Variants of a minibinder against a bacterial nuclear transport factor 2 family protein

The target was a bacterial nuclear transport factor 2 family protein.

Target sequence: MKTLSILLFSLIAFNVFAQKGTVQEKQSFDEYKEVAKALQPYIESAKTGDGKLSRSAFYAHAHVVGSVNGEVYNVTADQFEDIVSEGGPSKNVEHHIAWIDISGPAAAAKVEFYDWGGFRFTDFFVLYKENGKWKISGKVYNSHANN

Starting binder sequence: GIEDVEAQVRAPRGKVSDEQKAMIRKVVKALRNGEVTAENLDRYIEEADQAKGDPDAKEIIISALRVVRDNMGKLSPQDIQFLMMILIKLLLSN

The predicted pose of the binder on its target:
Amino acid sequence: MKTLSILLFSLIAFNVFAQKGTVQEKQSFDEYKEVAKALQPYIESAKTGDGKLSRSAFYAHAHVVGSVNGEVYNVTADQFEDIVSEGGPSKNVEHHIAWIDISGPAAAAKVEFYDWGGFRFTDFFVLYKENGKWKISGKVYNSHANN
Amino acid sequence: GIEDVEAQVRAPRGKVSDEQKAMIRKVVKALRNGEVTAENLDRYIEEADQAKGDPDAKEIIISALRVVRDNMGKLSPQDIQFLMMILIKLLLSN
């Protein structure tokens, strides 16, 4: 009687842990996909030079700080829209989402760009989910020579 | 060269005028599209010199154009892109 009760309790606990882990993995993967989706307008804008598309990925008061060949750009998202538009398309640009890290409604991401205007860029994003939508609240970046 | 243009853009300056901004956009577009020639670079330099506005911004624009003219066909795509980004920084100075 005690041995059977211990085995049954252990089996029930194992099933709860297994099921809980599976649900958490699916929810985590779904949120990864939603953050990656939220980055896509920015990522596509690197290829097209569509500054308005880039801007649509950002919060109203988001800020961007980074450098191109050592020259610092410390700008609002509105000003970054102009940088993307005036910079024009980069037809051969490639990208790689290195990681996304999510904690509830908060996320961070690292994206590598190759041949964006002839440079390689490392972009770090911070994002927040509000009213079911992920938006970029800030970006910092650095440029590298493409060799 | 490019290092001189970079140093000029970091120096304090007055407000870049709307006329100077229009000139910057024209130059950036020509550089981006590979549409520069020795003839149109000389014309752009003359137009930049005549544009009303901040004299330090004028010097940066003209210096960038002279770097392109004096090094026709020798600048890397990265050099061209960097000069464009310097000029775009002037557009953002308001």
């Amino acid at each position: 009687m005690k041995t059977l009760s211990i085995l049954l309790f252990s089996l029930i606990a194992f099933n709860v842990f297994a099921q809980k882990g599976t649900v958490q993995e699916k929810q985590s993967f779904d949120e990864y996909k939603e953050v990656a989706k939220a980055l896509q307008p920015y990522i596509e804008s690197a290829k097209t030079g569509d500054g308005k598309l880039s801007r649509s990925a950002f919060y109203a008061h988001a800020h961007v700080v980074g450098s191109v060949n050592g020259e610092v750009y410390n700008v609002t998202a509105d000003q970054f829209e102009d940088i993307v538009s005036e910079g024009g398309p980069s037809k051969n640009v490639e990208h790689h989402i290195a990681w996304i890290d999510i904690s509830g409604p908060a996320a961070a991401a690292k994206v590598e760009f190759y041949d964006w205007g002839g440079f390689r860029f490392t972009d770090f994003f911070v994002l927040y989910k509000e009213n079911g939508k992920w938006k970029i609240s800030g970006k910092v970046y650095n440029s590298h020579a493409n060799n | 060269g490019i290092e001189d243009v970079e140093a000029q853009v970091r120096a304090p300056r007055g407000k870049v005028s709307d006329e100077q901004k229009a000139m910057i956009r024209k130059v950036v577009k020509a550089l981006r599209n590979g549409e520069v020639t020795a003839e149109n670079l000389d014309r752009y330099i003359e137009e930049a010199d005549q544009a009303k506005g901040d004299p330090d911004a004028k010097e940066i624009i003209i210096s960038a154009l002279r770097v392109v003219r004096d090094n026709m066909g020798k600048l890397s795509p990265q050099d061209i892109q960097f000069l464009m980004m310097i000029l775009i920084k002037l557009l953002l100075s308001n």

All structures and changes in binding described here were computed, not measured.

1. The R25W mutation reduced predicted target engagement relative to the parent (the best design so far, here the starting sequence). R25, on binder helix 2, had formed a salt bridge with target E86. The variant could not be placed reliably on the target, plausibly because a bulky, neutral indole cannot replace that charge pair. R25 was retained.

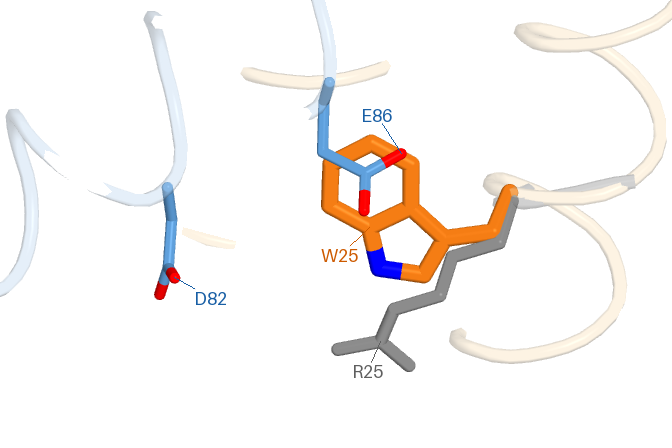
R25W overlaid on the parent's pose near target D82 and E86, with the old side chain gray, the new one orange and target residues blue. Dashes in these pictures mark polar contacts in a single prediction; a bond that most other predictions lack is treated as absent in the text.

2. The L92H design was predicted to bind worse than the parent. L92, on binder helix 5, had packed against Q79 and I83 of a target helix. No dependable binding mode emerged with histidine, whose polar ring probably suited the aliphatic surface of target I83 less well. L92 was kept.

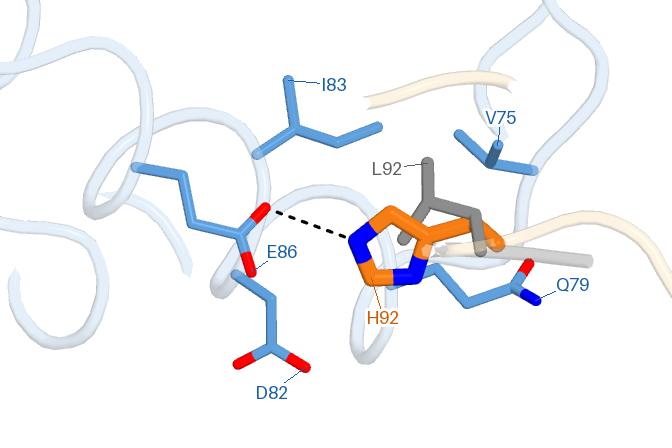
L92H beside target V75, Q79, D82, I83 and E86.

3. With Q78F, modelled binding dropped. Q78, on binder helix 5, had rested against target G118 and F119 and hydrogen-bonded to the G118 backbone. The variant's placement was uncertain, but a phenyl ring cannot make that bond, which may have outweighed any benefit from an aromatic neighbour. The mutation was discarded.

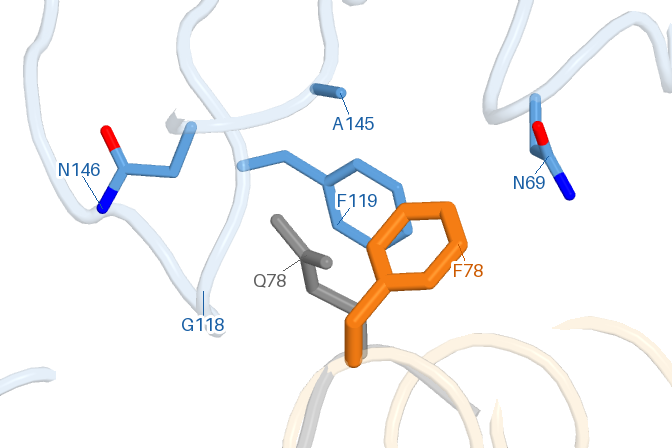
Q78F overlaid on the parent's pose near target G118, F119 and A145.

4. Together, I88H and L92P produced weaker predicted binding. On binder helix 5, I88 had contacted target I83 and E86, and L92 had contacted target Q79 and I83. No reliable complex was obtained. Histidine may have disturbed the nonpolar packing and proline the helix, but their effects could not be separated. Neither was kept.

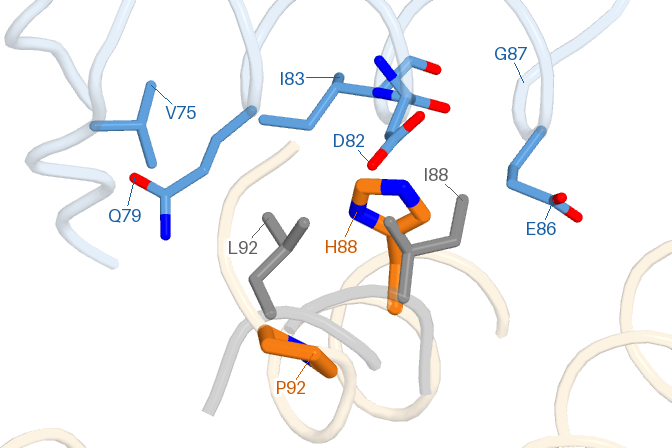
I88H and L92P overlaid on the parent's pose near target Q79, I83 and E86.

5. Carrying A38E, the binder was expected to bind much like the parent. Neither residue at this position on binder helix 3 made a persistent target contact, so the added charge presumably lay too far away to matter. The parent was unchanged.

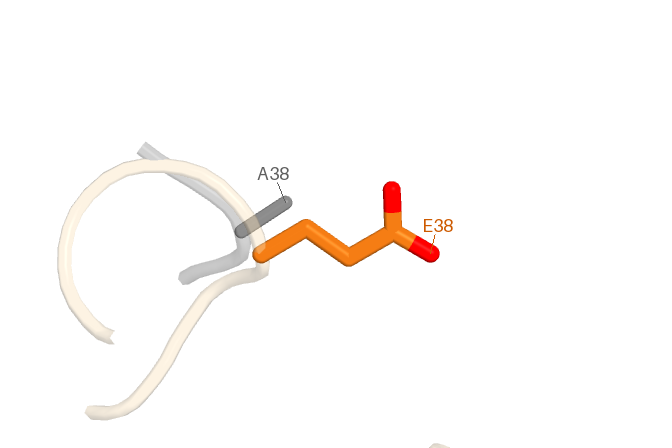
A38E, with no target residue close enough to be drawn.

6. For P77Q, computed affinity improved over the parent. P77, on binder helix 5, had made no stable target contact, whereas Q77 lay against target loop residues G117 and G118. Binder L92 also gained a backbone hydrogen bond with target Q79. Glycines leave the main chain exposed, and the longer glutamine may have reached it more readily. This design became the parent.

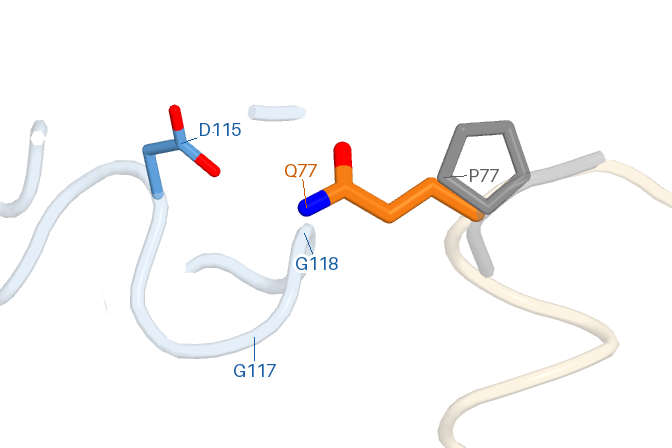
P77Q beside target D115, G117 and G118.

7. The effect of F82V was an increase in predicted target engagement. F82, on binder helix 5, had packed against target N69 and E71; valine kept N69 and exchanged E71 for F119. Binder L92 gained contact with target D82, while binder R32 lost contact with target G88. A compact side chain may have let the helix settle better. V82 was carried forward.

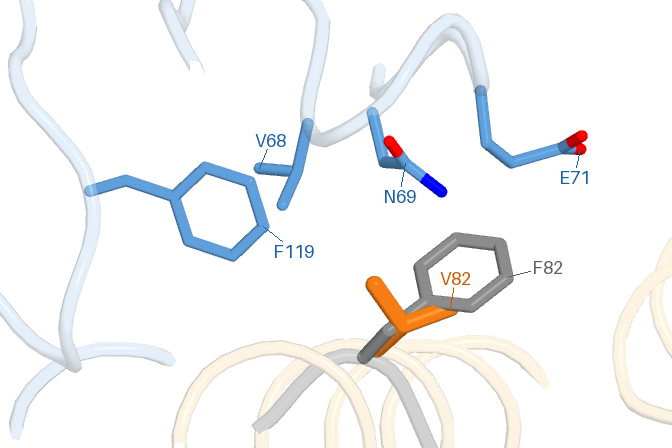
F82V among target V68, N69, E71 and F119.

8. The design combining R25N and L91H bound far worse than the parent, according to the prediction. Both binder residues had engaged target E86, R25 through a salt bridge and L91 through packing. The variant had no well-defined position on the target. Losing two partners of one glutamate may explain the large decline, although neither mutation was tested alone. Both were rejected.

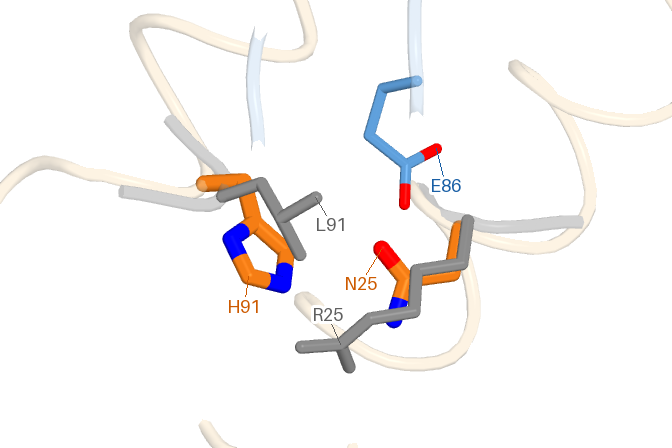
R25N and L91H around target E86.

9. When R32L was introduced, modelled binding fell sharply. R32, on binder helix 2, had lain against target E86 and hydrogen-bonded to its backbone. The new complex could not be modelled with confidence, but leucine's shorter side chain has no donor, suggesting that arginine's reach and hydrogen bonding mattered. R32 was retained.

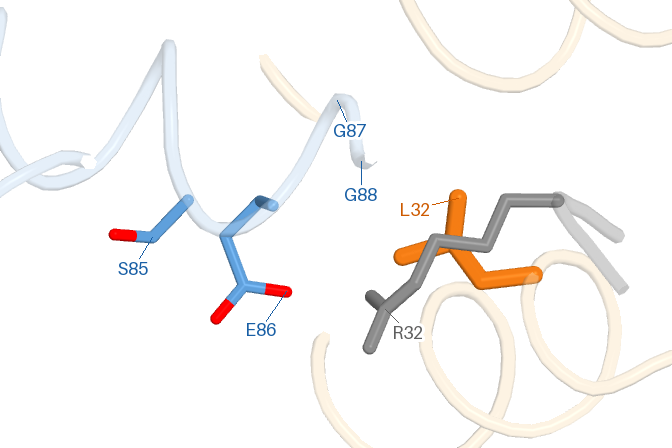
R32L beside target S85, E86, G87 and G88.

10. V82A resulted in weaker computed binding. Alanine still touched target N69 but no longer reached target F119, and binder Q78 lost its hydrogen bond to the backbone of target A145. A backbone hydrogen bond appeared between binder I86 and target Y73, apparently without compensating. A methyl group was probably too small for this site, and V82 stayed.

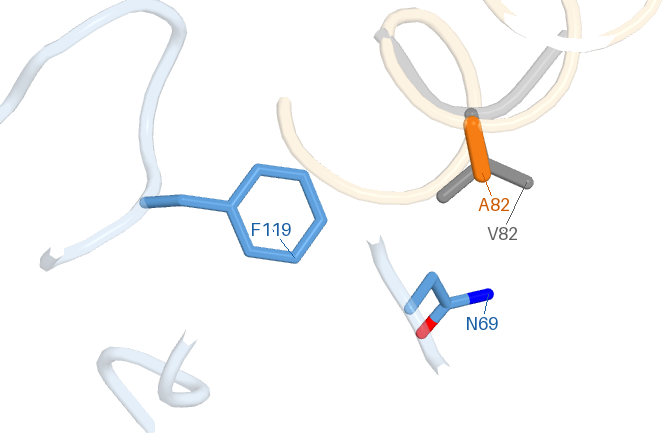
V82A beside target N69 and F119.

11. With Q81T in place, the binder was predicted to bind better than the parent. On binder helix 5, threonine preserved glutamine's packing against target G117 and F119 and added a hydrogen bond to the G117 backbone. Its short side chain likely held a hydroxyl near the loop at little cost in flexibility. This design became the parent.

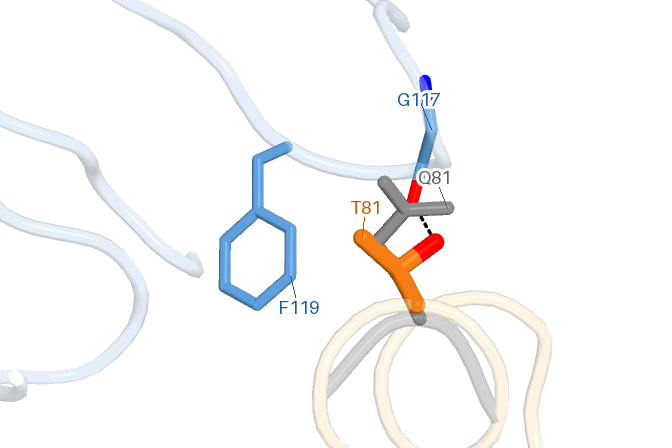
Q81T beside target G117 and F119.

12. For V28I, predicted affinity showed no clear departure from the parent. Both residues packed from binder helix 2 against target E86. Binder R10 gained packing with target E71, as did binder Q77 with target G118, but binder E6 approached the like-charged target E71. These changes may have offset one another. V28 was kept.

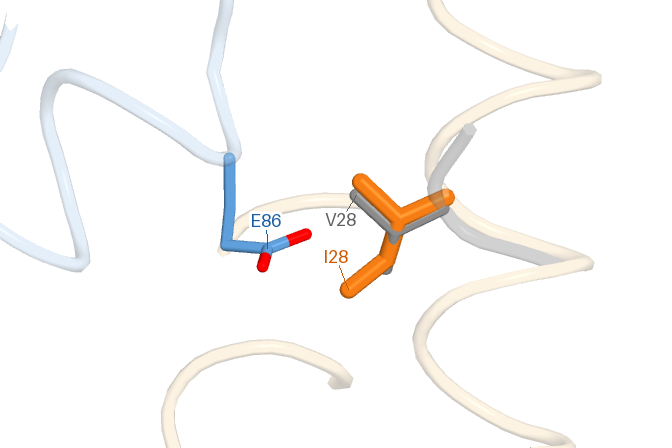
V28I beside target E86.

13. The combination of T81V and I86M lowered predicted target engagement. Binder V81 still packed against target G117 and F119 but lost the hydrogen bond to G117. Binder M86, like I86, only grazed target Y73. Binder Q77 and M84 gained contacts with target G117 and G87, respectively. The missing hydroxyl was a plausible cause, but a contribution from methionine could not be excluded. Neither mutation was adopted.

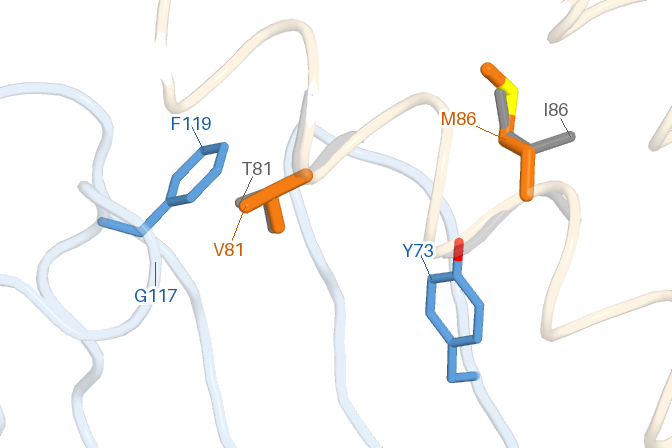
T81V and I86M with target Y73, G117 and F119.

14. According to the prediction, the V82T design bound about as well as the parent. Valine's packing against target N69 and F119 gave way to a hydrogen bond with N69. Binder R10 gained packing with target E71, and binder Q77 with target G117 and G118. Threonine resembles valine in shape, and the exchange appeared roughly even. V82 remained.

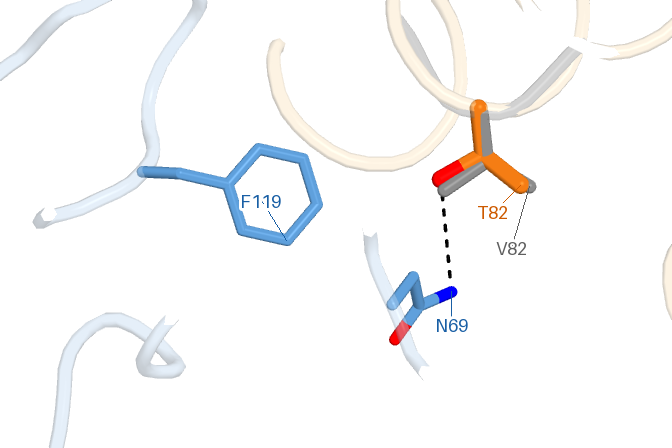
V82T beside target N69 and F119.

15. With E6A and I86L, modelled binding rose. I86, on binder helix 5, had only brushed target Y73, whereas L86 made a backbone hydrogen bond with it and packed against target E71. On binder helix 1, E6 had marginal contact with target N69 and E71, and A6 with E71 alone. Binder R25 gained packing with target E86, and binder Q77 with target G117 and G118, although binder R32 lost a salt bridge to target E86. Leucine's fit, reduced repulsion near target E71, or both may have contributed. Both mutations were kept.

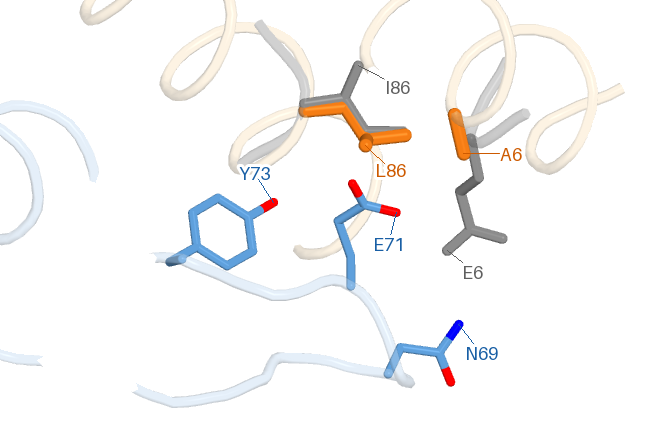
E6A and I86L with target N69, E71 and Y73.

Design 15 ranked best overall. It carried E6A, P77Q, Q81T, F82V and I86L, had a confidently modelled interface, and was predicted to bind far better than the starting design.

Final binder sequence: GIEDVAAQVRAPRGKVSDEQKAMIRKVVKALRNGEVTAENLDRYIEEADQAKGDPDAKEIIISALRVVRDNMGKLSQQDITVLMMLLIKLLLSN

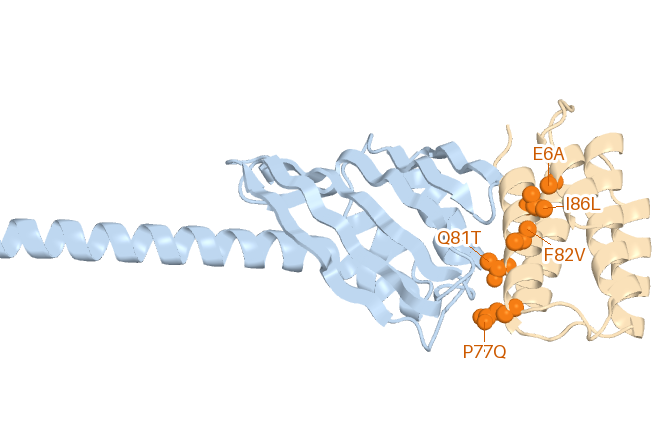
The whole final complex, with the target pale blue, the binder pale orange and side chains that differ from the start as orange spheres.

The predictions favored an interface carried by binder helix 5 and supported by helix 2. Around target G117 to F119, they favored polar binder side chains that could lie against or hydrogen-bond to exposed backbone: glutamine at 77 and 78, and threonine at 81. Binder position 82, beside target N69, was best filled by a medium-sized, β-branched residue, either valine or threonine. Along target E71 to Y73, the best design placed nonpolar M85 and L86, with R10 and K89 pairing with target E71; of these binder positions only 86 was varied, and leucine arrived together with E6A. At the target helix, the favored arrangement had aliphatic binder residues at 88, 91 and 92, with binder R25 and R32 holding the side chain and backbone of target E86.

The predictions disfavored replacing either helix 2 arginine with the neutral residues tried, phenylalanine at binder position 78 or 82, alanine at 82, and histidine at 92. Histidine at 88 or 91, proline at 92, valine at 81 and methionine at 86 also appeared in poorer designs, but only in pairs of mutations, so the evidence against each was less direct.